# Side-chain changes in a minibinder against an enterobacterial fimbrial protein

Target, a fimbrial protein from Enterobacteriaceae (possibly a single domain of it): METKVEYIKEHSQQPQQGSFLEKKNHILPSGNMSDDEFWFLIELTPIRSDKIIRALHDYFVLNRPRSHCCDKHGVSNGYFGVCISRFEHVIQVVNALLNYYKMSKSEMTE

Starting design, a 66-residue minibinder: GPSARSRRFREFLRRTAPEARELYERLPEVIERGPDSEEAFELAEEFHRALAEWMRRAAEWKAANQ

Predicted starting complex, target first:
Amino acid sequence: METKVEYIKEHSQQPQQGSFLEKKNHILPSGNMSDDEFWFLIELTPIRSDKIIRALHDYFVLNRPRSHCCDKHGVSNGYFGVCISRFEHVIQVVNALLNYYKMSKSEMTE
Amino acid sequence: GPSARSRRFREFLRRTAPEARELYERLPEVIERGPDSEEAFELAEEFHRALAEWMRRAAEWKAANQ
């Protein structure tokens, strides 16, 4: 019996709620991300091209089709796919980190 | 205009991001060594605090730069 094992059990039943930081593990590519969430997350990536960033914003925040995002902003479809994957990875890492502490805030010793 | 404000907001976020970004970049290695280690918990708490403070400063900037 281990005192540290409890965190594993808690993170496996988390219902996803309205906090920007709690929801990203469940966002499919077509899901909406808030404008503020996007701007914070993009700054955690090494992506700096304005064309790419605007295309990603149309894709993740405005839920526009991938081909539309590429055409509108003059971005190659192949490279845009790499950028989508890179951004999705940041979302996944951040959500995993925050879920690790999520139960401790709402269920700490009460 | 709206696009000018958006550029200034992004520039502000970039200027104020380094603490959160540095912590984010260190986390994968620390967690891989021991996801329930004291080091991992401390670093994850630092990241959460840095992210919350960064978000707070951003909200203040937006209120001041309407």

The site is a largely hydrophobic, helical surface of the target. One stretch supplies D36, W39, F40, E43 and L44, and another supplies V90, V93, V94, L97 and L98, followed by Y100 and Y101. The starting binder meets this surface with its second and third helices. All structures and binding effects here are computed rather than measured, so they may be mistaken. Each variant is built on, and compared with, the best design so far, called the reference, which is initially the starting design.

## Y24F/D36S/E45R

Y24F/D36S/E45R is predicted to be harmful, and the reference stays as it is. In helix 2 of the binder, F24 keeps the contacts that tyrosine makes with target L44, V90, V93 and V94. Binder D36, in a loop, only grazes target Y7 and Y100, and serine makes no lasting contact. In helix 3, R45 reaches target Y101 where glutamate has no partner, while binder W54 adds target L44. These contacts do not explain the loss, and no single change can be blamed.

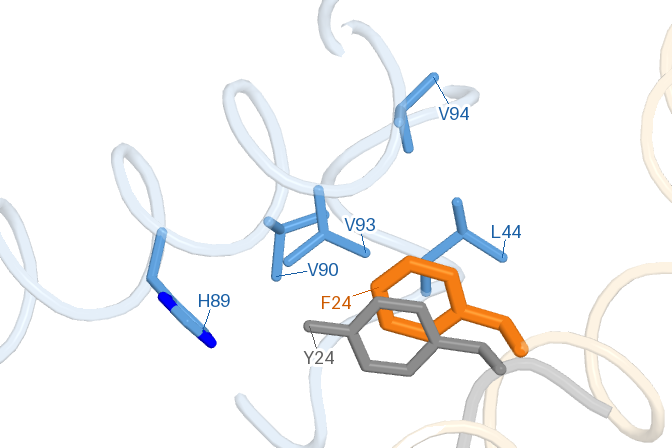
Y24F beside target L44, H89, V90, V93 and V94, with the old side chain in gray, the new one in orange and the target's residues in blue. The close-ups each come from a single predicted structure, whose polar contacts are dashed; the description keeps to bonds found in a majority of the models.

## L51F

A predicted gain follows from L51F. Leucine at this helix 3 position only brushes target L98, whereas phenylalanine lies against both F40 and L98. The larger side chain probably fills hydrophobic space between the two stretches of the site. The binder repositions and its F41 and A44 leave target Y101, a cost that is apparently outweighed. This variant becomes the reference.

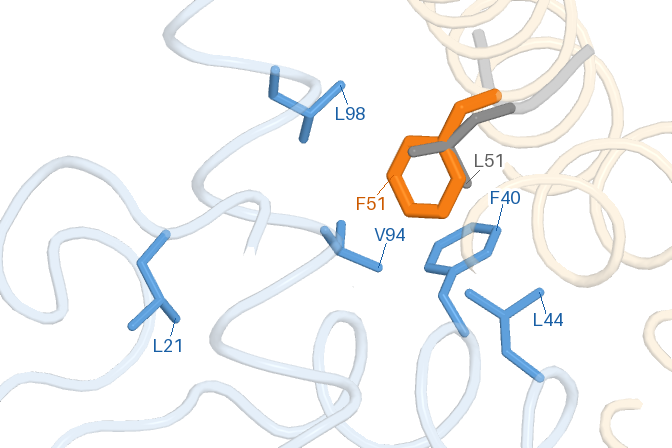
L51F among target L21, F40, L44, V94 and L98.

## L27R/E32R/F47Y

The combination L27R/E32R/F47Y gives a large predicted loss and is dropped. In helix 2, binder L27 rests on target L97, while arginine meets V93 instead. Position 32 stays clear of the target with either side chain. In helix 3, F47 contacts target L44, V94, L97 and L98, but tyrosine retains only V94 and L97. The binder also moves, separating its F51 from target L98. Placing a charge and a hydroxyl against a nonpolar surface is a plausible cause, although their effects cannot be separated.

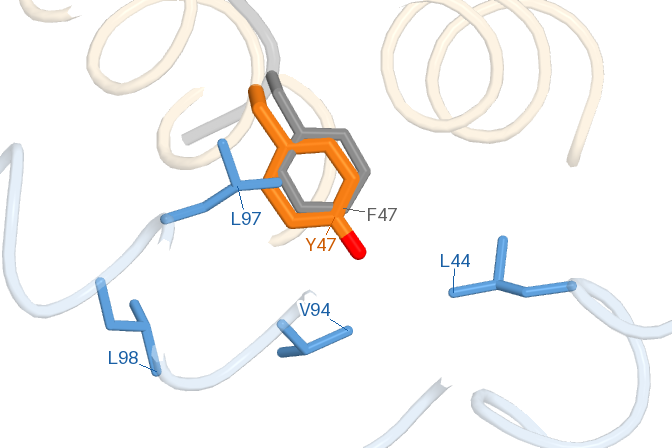
F47Y with target L44, V94, L97 and L98.

## R10F/H48N/W54L

R10F/H48N/W54L is predicted to be very harmful and is not retained. In the reference, R10 of helix 2 lies against target W39 and forms a salt bridge with D50. In helix 3, H48 contacts target L98 and Y101, and W54 covers F40 and E43. The variant cannot be placed reliably on the target, so its new contacts are unknown. Removing a charge and shrinking two interface side chains may together take away too much.

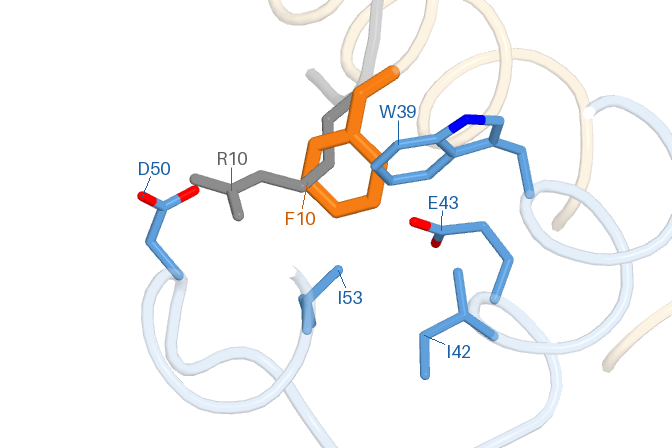
R10F with target W39, I42, E43, D50 and I53.

## R10Y

On its own, R10Y produces a large predicted loss, leaving the reference unchanged. Tyrosine keeps the contact with target W39, adds E43 and I53, and forms a hydrogen bond with E43, but it gives up the salt bridge to D50. The binder settles differently, bringing its P2 against target R54. The added contacts do not translate into a better design, perhaps because a bulky, rigid ring here disturbs the fit of the rest of the interface.

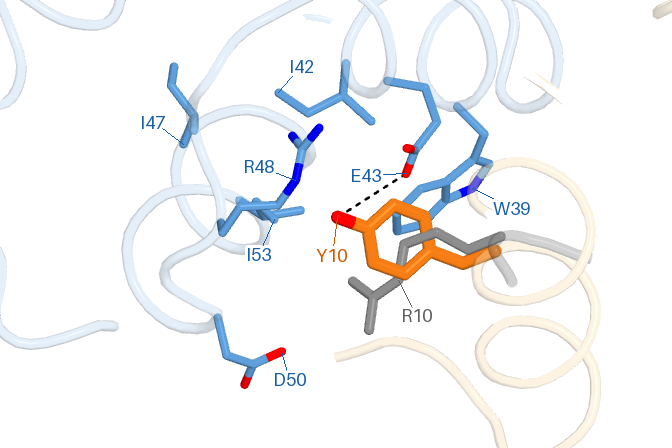
R10Y with target W39, I42, E43, I47, R48, D50 and I53.

## F9L/I31L/W54D

For F9L/I31L/W54D, the predicted loss is large, and the variant is set aside. No dependable bound arrangement emerges. The two helix 2 residues contribute little in the reference, where F9 skims target W39 and I31 has no regular partner. Binder W54, by contrast, lies across target F40 and E43. Aspartate would remove that broad surface and put a negative charge near E43, which makes W54D the likeliest cause, though it is not tested alone.

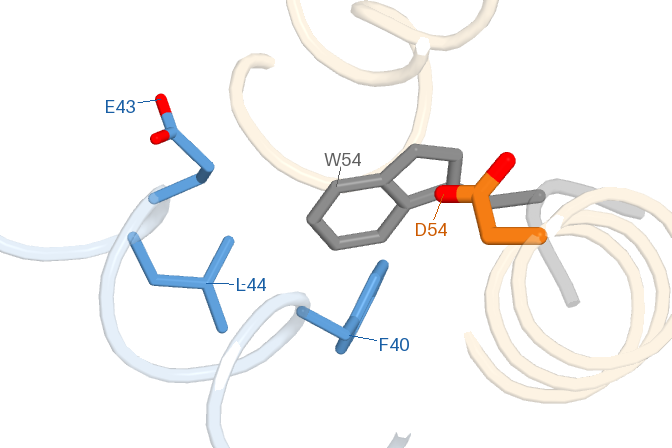
W54D with target F40, E43 and L44.

## F47L

F47L is predicted to be harmful, so phenylalanine stays. Of the target residues L44, V94, L97 and L98 that the ring reaches, leucine keeps only L97. As the binder moves, its Y24 loses target V94, its E45 loses Y101 and its H48 loses L98. New contacts from binder I31 and the P35 backbone to target Y100, and from binder F41 to M103, do not compensate. Together with the F47Y-containing variant, this suggests that the patch suits a side chain that is both large and fully nonpolar.

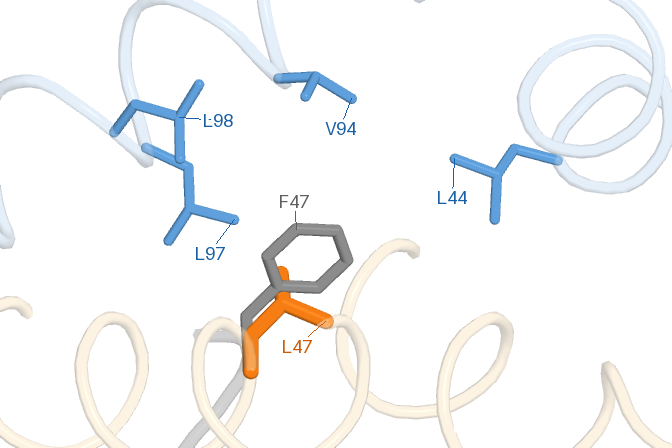
F47L with target L44, V94, L97 and L98.

## Y24L

A large predicted loss accompanies Y24L, which is discarded. Leucine still touches target L44, V93 and V94 but no longer reaches V90. The binder shifts, and its R21 loses the salt bridge to target E43. The long aromatic side chain may therefore both cover the valines and hold helix 2 in position for that charge pair. The earlier F24 keeps the V90 contact, consistent with a role for the ring, but leaves the value of the hydroxyl unresolved.

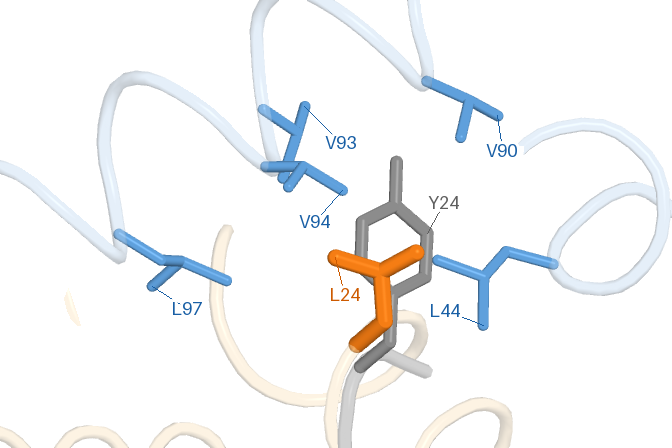
Y24L with target L44, V90, V93, V94 and L97, the old binder superimposed on the new arrangement.

## M55F

The helix 3 change M55F is predicted to be harmful and is not carried forward. Methionine contacts target F40, and phenylalanine touches L21 as well. With the binder reoriented, its F41 and A44 return to target Y101 and its F51 reaches F20. These additions do not account for a loss. One possibility is that flexible methionine fits beside F40 more easily than a rigid ring does.

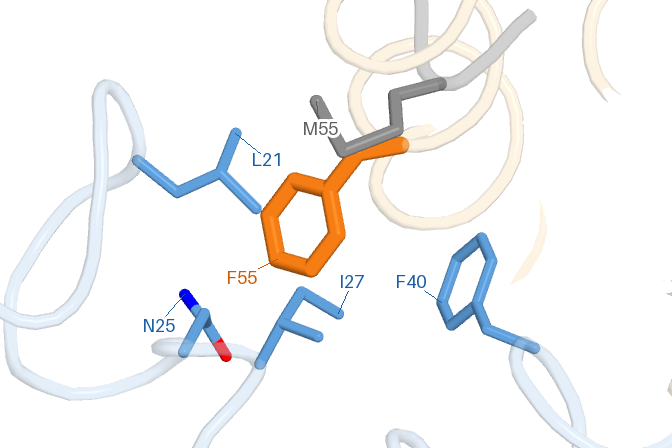
M55F with target L21, N25, I27 and F40.

## K62N

K62N results in a predicted loss, and the reference keeps its lysine. Near the end of helix 3, binder K62 forms a salt bridge with target D36. Asparagine is shorter and neutral, and it hardly reaches that aspartate. With no other contacts changing, the missing charge pair is the most likely explanation.

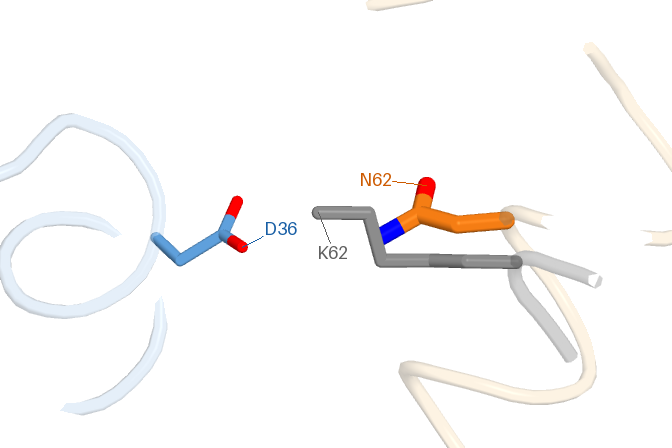
K62N beside target D36.

## P35L

In the loop between binder helices 2 and 3, P35L is predicted to be harmful and is not kept. Proline makes only marginal contact with target H11, and leucine is similarly marginal against Y100. The binder changes position, and its F41 loses target Y100. Because proline restricts the backbone, its value here may lie in shaping the loop more than in touching the target.

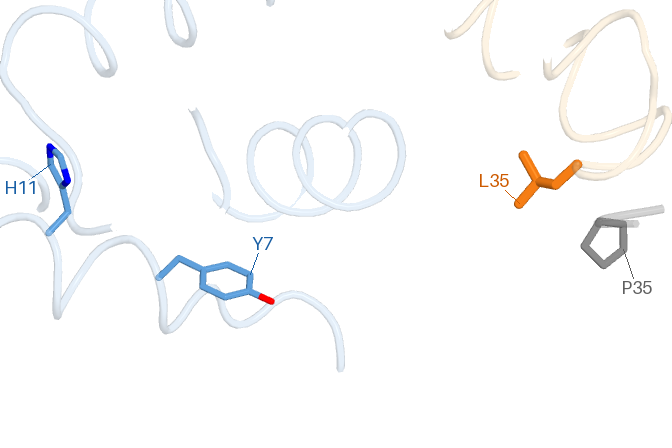
P35L with target Y7 and H11.

## R10P/L13V/E45R

R10P/L13V/E45R is predicted to be helpful and becomes the new reference. In helix 2, P10 stays against target W39 without the salt bridge to D50, and V13 keeps leucine's contacts with W39 and F40. In helix 3, E45 touches target Y101, whereas R45 has no consistent partner. The binder adjusts so that its A40 and F41 meet target Y101 and its P35 backbone forms a hydrogen bond with that residue. Binder F41 leaves target Y100, and binder H48 leaves Y101.

Compact side chains near W39 may allow a better overall fit, but no one change can be credited, and E45R also appears in the first, unfavorable variant. The D50 salt bridge is evidently dispensable in this combination, so its absence may not be what penalizes R10Y.

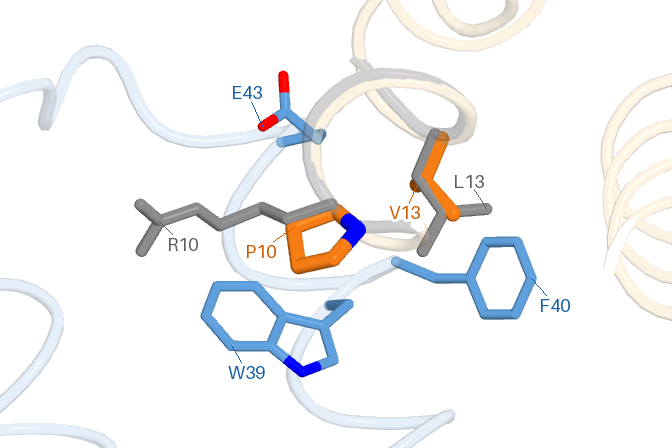
L13V and R10P with target W39, F40 and E43, the old binder superimposed on the new arrangement.

## F41R

F41R is predicted to be harmless but brings no advantage, so the reference is unchanged. At this helix 3 position, arginine lies against target Y101 as phenylalanine does, probably because its long chain and flat charged group can also rest on an aromatic ring. Elsewhere, binder I31 and P35 pick up target I8 and Y7, respectively, while binder F51 loses L98.

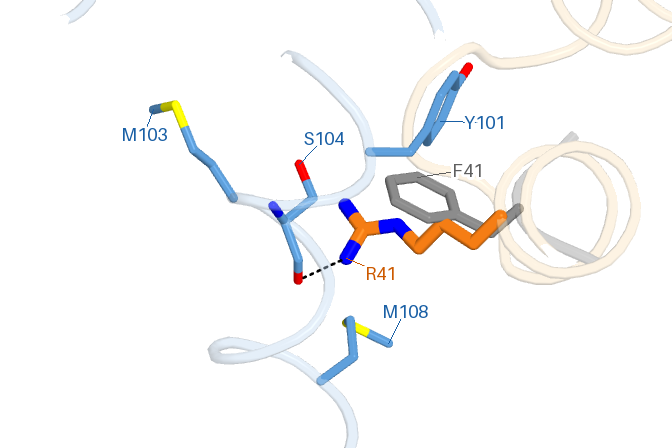
F41R with target Y101, M103, S104 and M108.

## Y24F/W54N/M55I

With Y24F/W54N/M55I comes a large predicted loss, and none of the changes is adopted. In the reference, binder Y24 covers target L44, V90, V93 and V94, W54 spans F40, E43 and L44, and M55 touches F40. The variant's placement is too uncertain for new contacts to be assigned. Leucine, aspartate and asparagine at position 54 all coincide with this kind of result. That points to a need for tryptophan's broad ring, although each replacement comes with other changes.

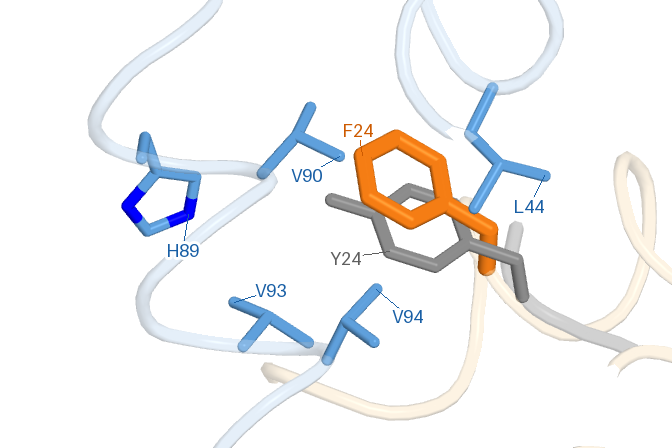
Y24F with target L44, H89, V90, V93 and V94, the variant superimposed on the earlier design's arrangement.

## P28D

The helix 2 change P28D is predicted to be harmful, and proline is retained. P28 has no persistent contact with the target, whereas aspartate forms a hydrogen bond with H89. The binder moves, and its F9 gains target F40, but both the P35 backbone hydrogen bond and the A40 contact with target Y101 disappear. The new polar contact seems to be worth less than the fit around Y101 that it displaces.

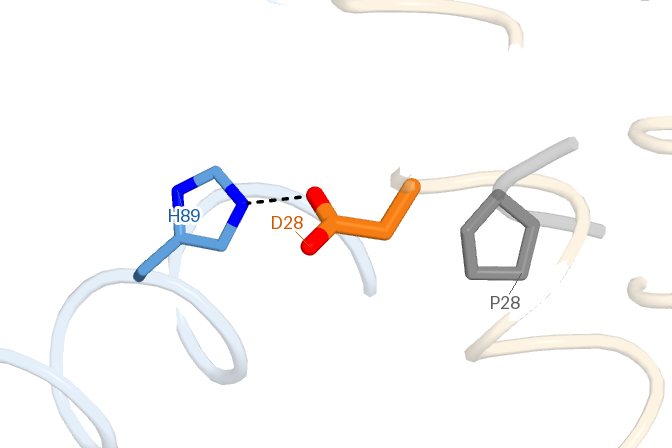
P28D beside target H89.

## F51M

F51M has no appreciable predicted effect, and the reference keeps phenylalanine. Methionine contacts target F20 in place of F40 and L98. Binder I31 and P35 gain target I8 and Y7, binder E32 forms a hydrogen bond with the target K4 backbone, and binder W54 loses L44. Position 51 thus appears to accept either hydrophobic side chain, perhaps because both reach farther than the original leucine, though the new peripheral contacts may also compensate.

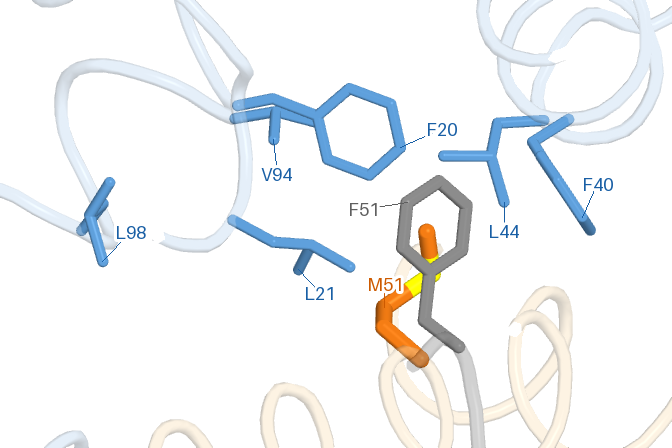
F51M among target F20, L21, F40, L44, V94 and L98.

## Final design

The best design overall is the starting sequence with R10P/L13V/E45R/L51F. It is predicted to improve on the start, and its interface is modelled with confidence.

Final sequence: GPSARSRRFPEFVRRTAPEARELYERLPEVIERGPDSEEAFELAREFHRAFAEWMRRAAEWKAANQ

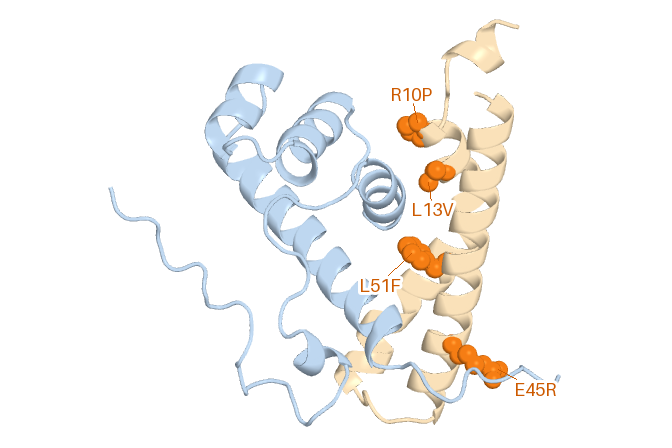
The whole final complex, with the target in pale blue, the binder in pale orange and the side chains that differ from the start as orange spheres.

## What the target wants from a binder

The predictions favor large hydrophobic side chains across the center of the site. Binder Y24 covers target L44, V90, V93 and V94, and F47 covers L44, V94, L97 and L98. Both appear to need an aromatic ring. W54 spans target F40, E43 and L44, with flexible M55 alongside at F40, while position 51 accepts phenylalanine or methionine. Binder L27 and H48 complete the cover of target L97 and L98.

Around this core, the favored design pairs positive charges with the target's acidic residues, K62 with D36 and R21 with E43, although only K62 is tested directly. Compact P10 and V13 suit the surface at target W39, at least in combination with R45. Target Y101 accepts phenylalanine or arginine from position 41, and prolines at binder positions 28 and 35 appear to support the fit at that end.

The predictions argue against smaller side chains at binder positions 24, 47 and 54, aromatic rings at 10 and 55, and removing the charge at 62. More tentatively, they disfavor charged or polar groups against the target's leucine and valine patch. Extra contacts at the margins are no sure benefit, particularly when they move the binder out of its existing fit.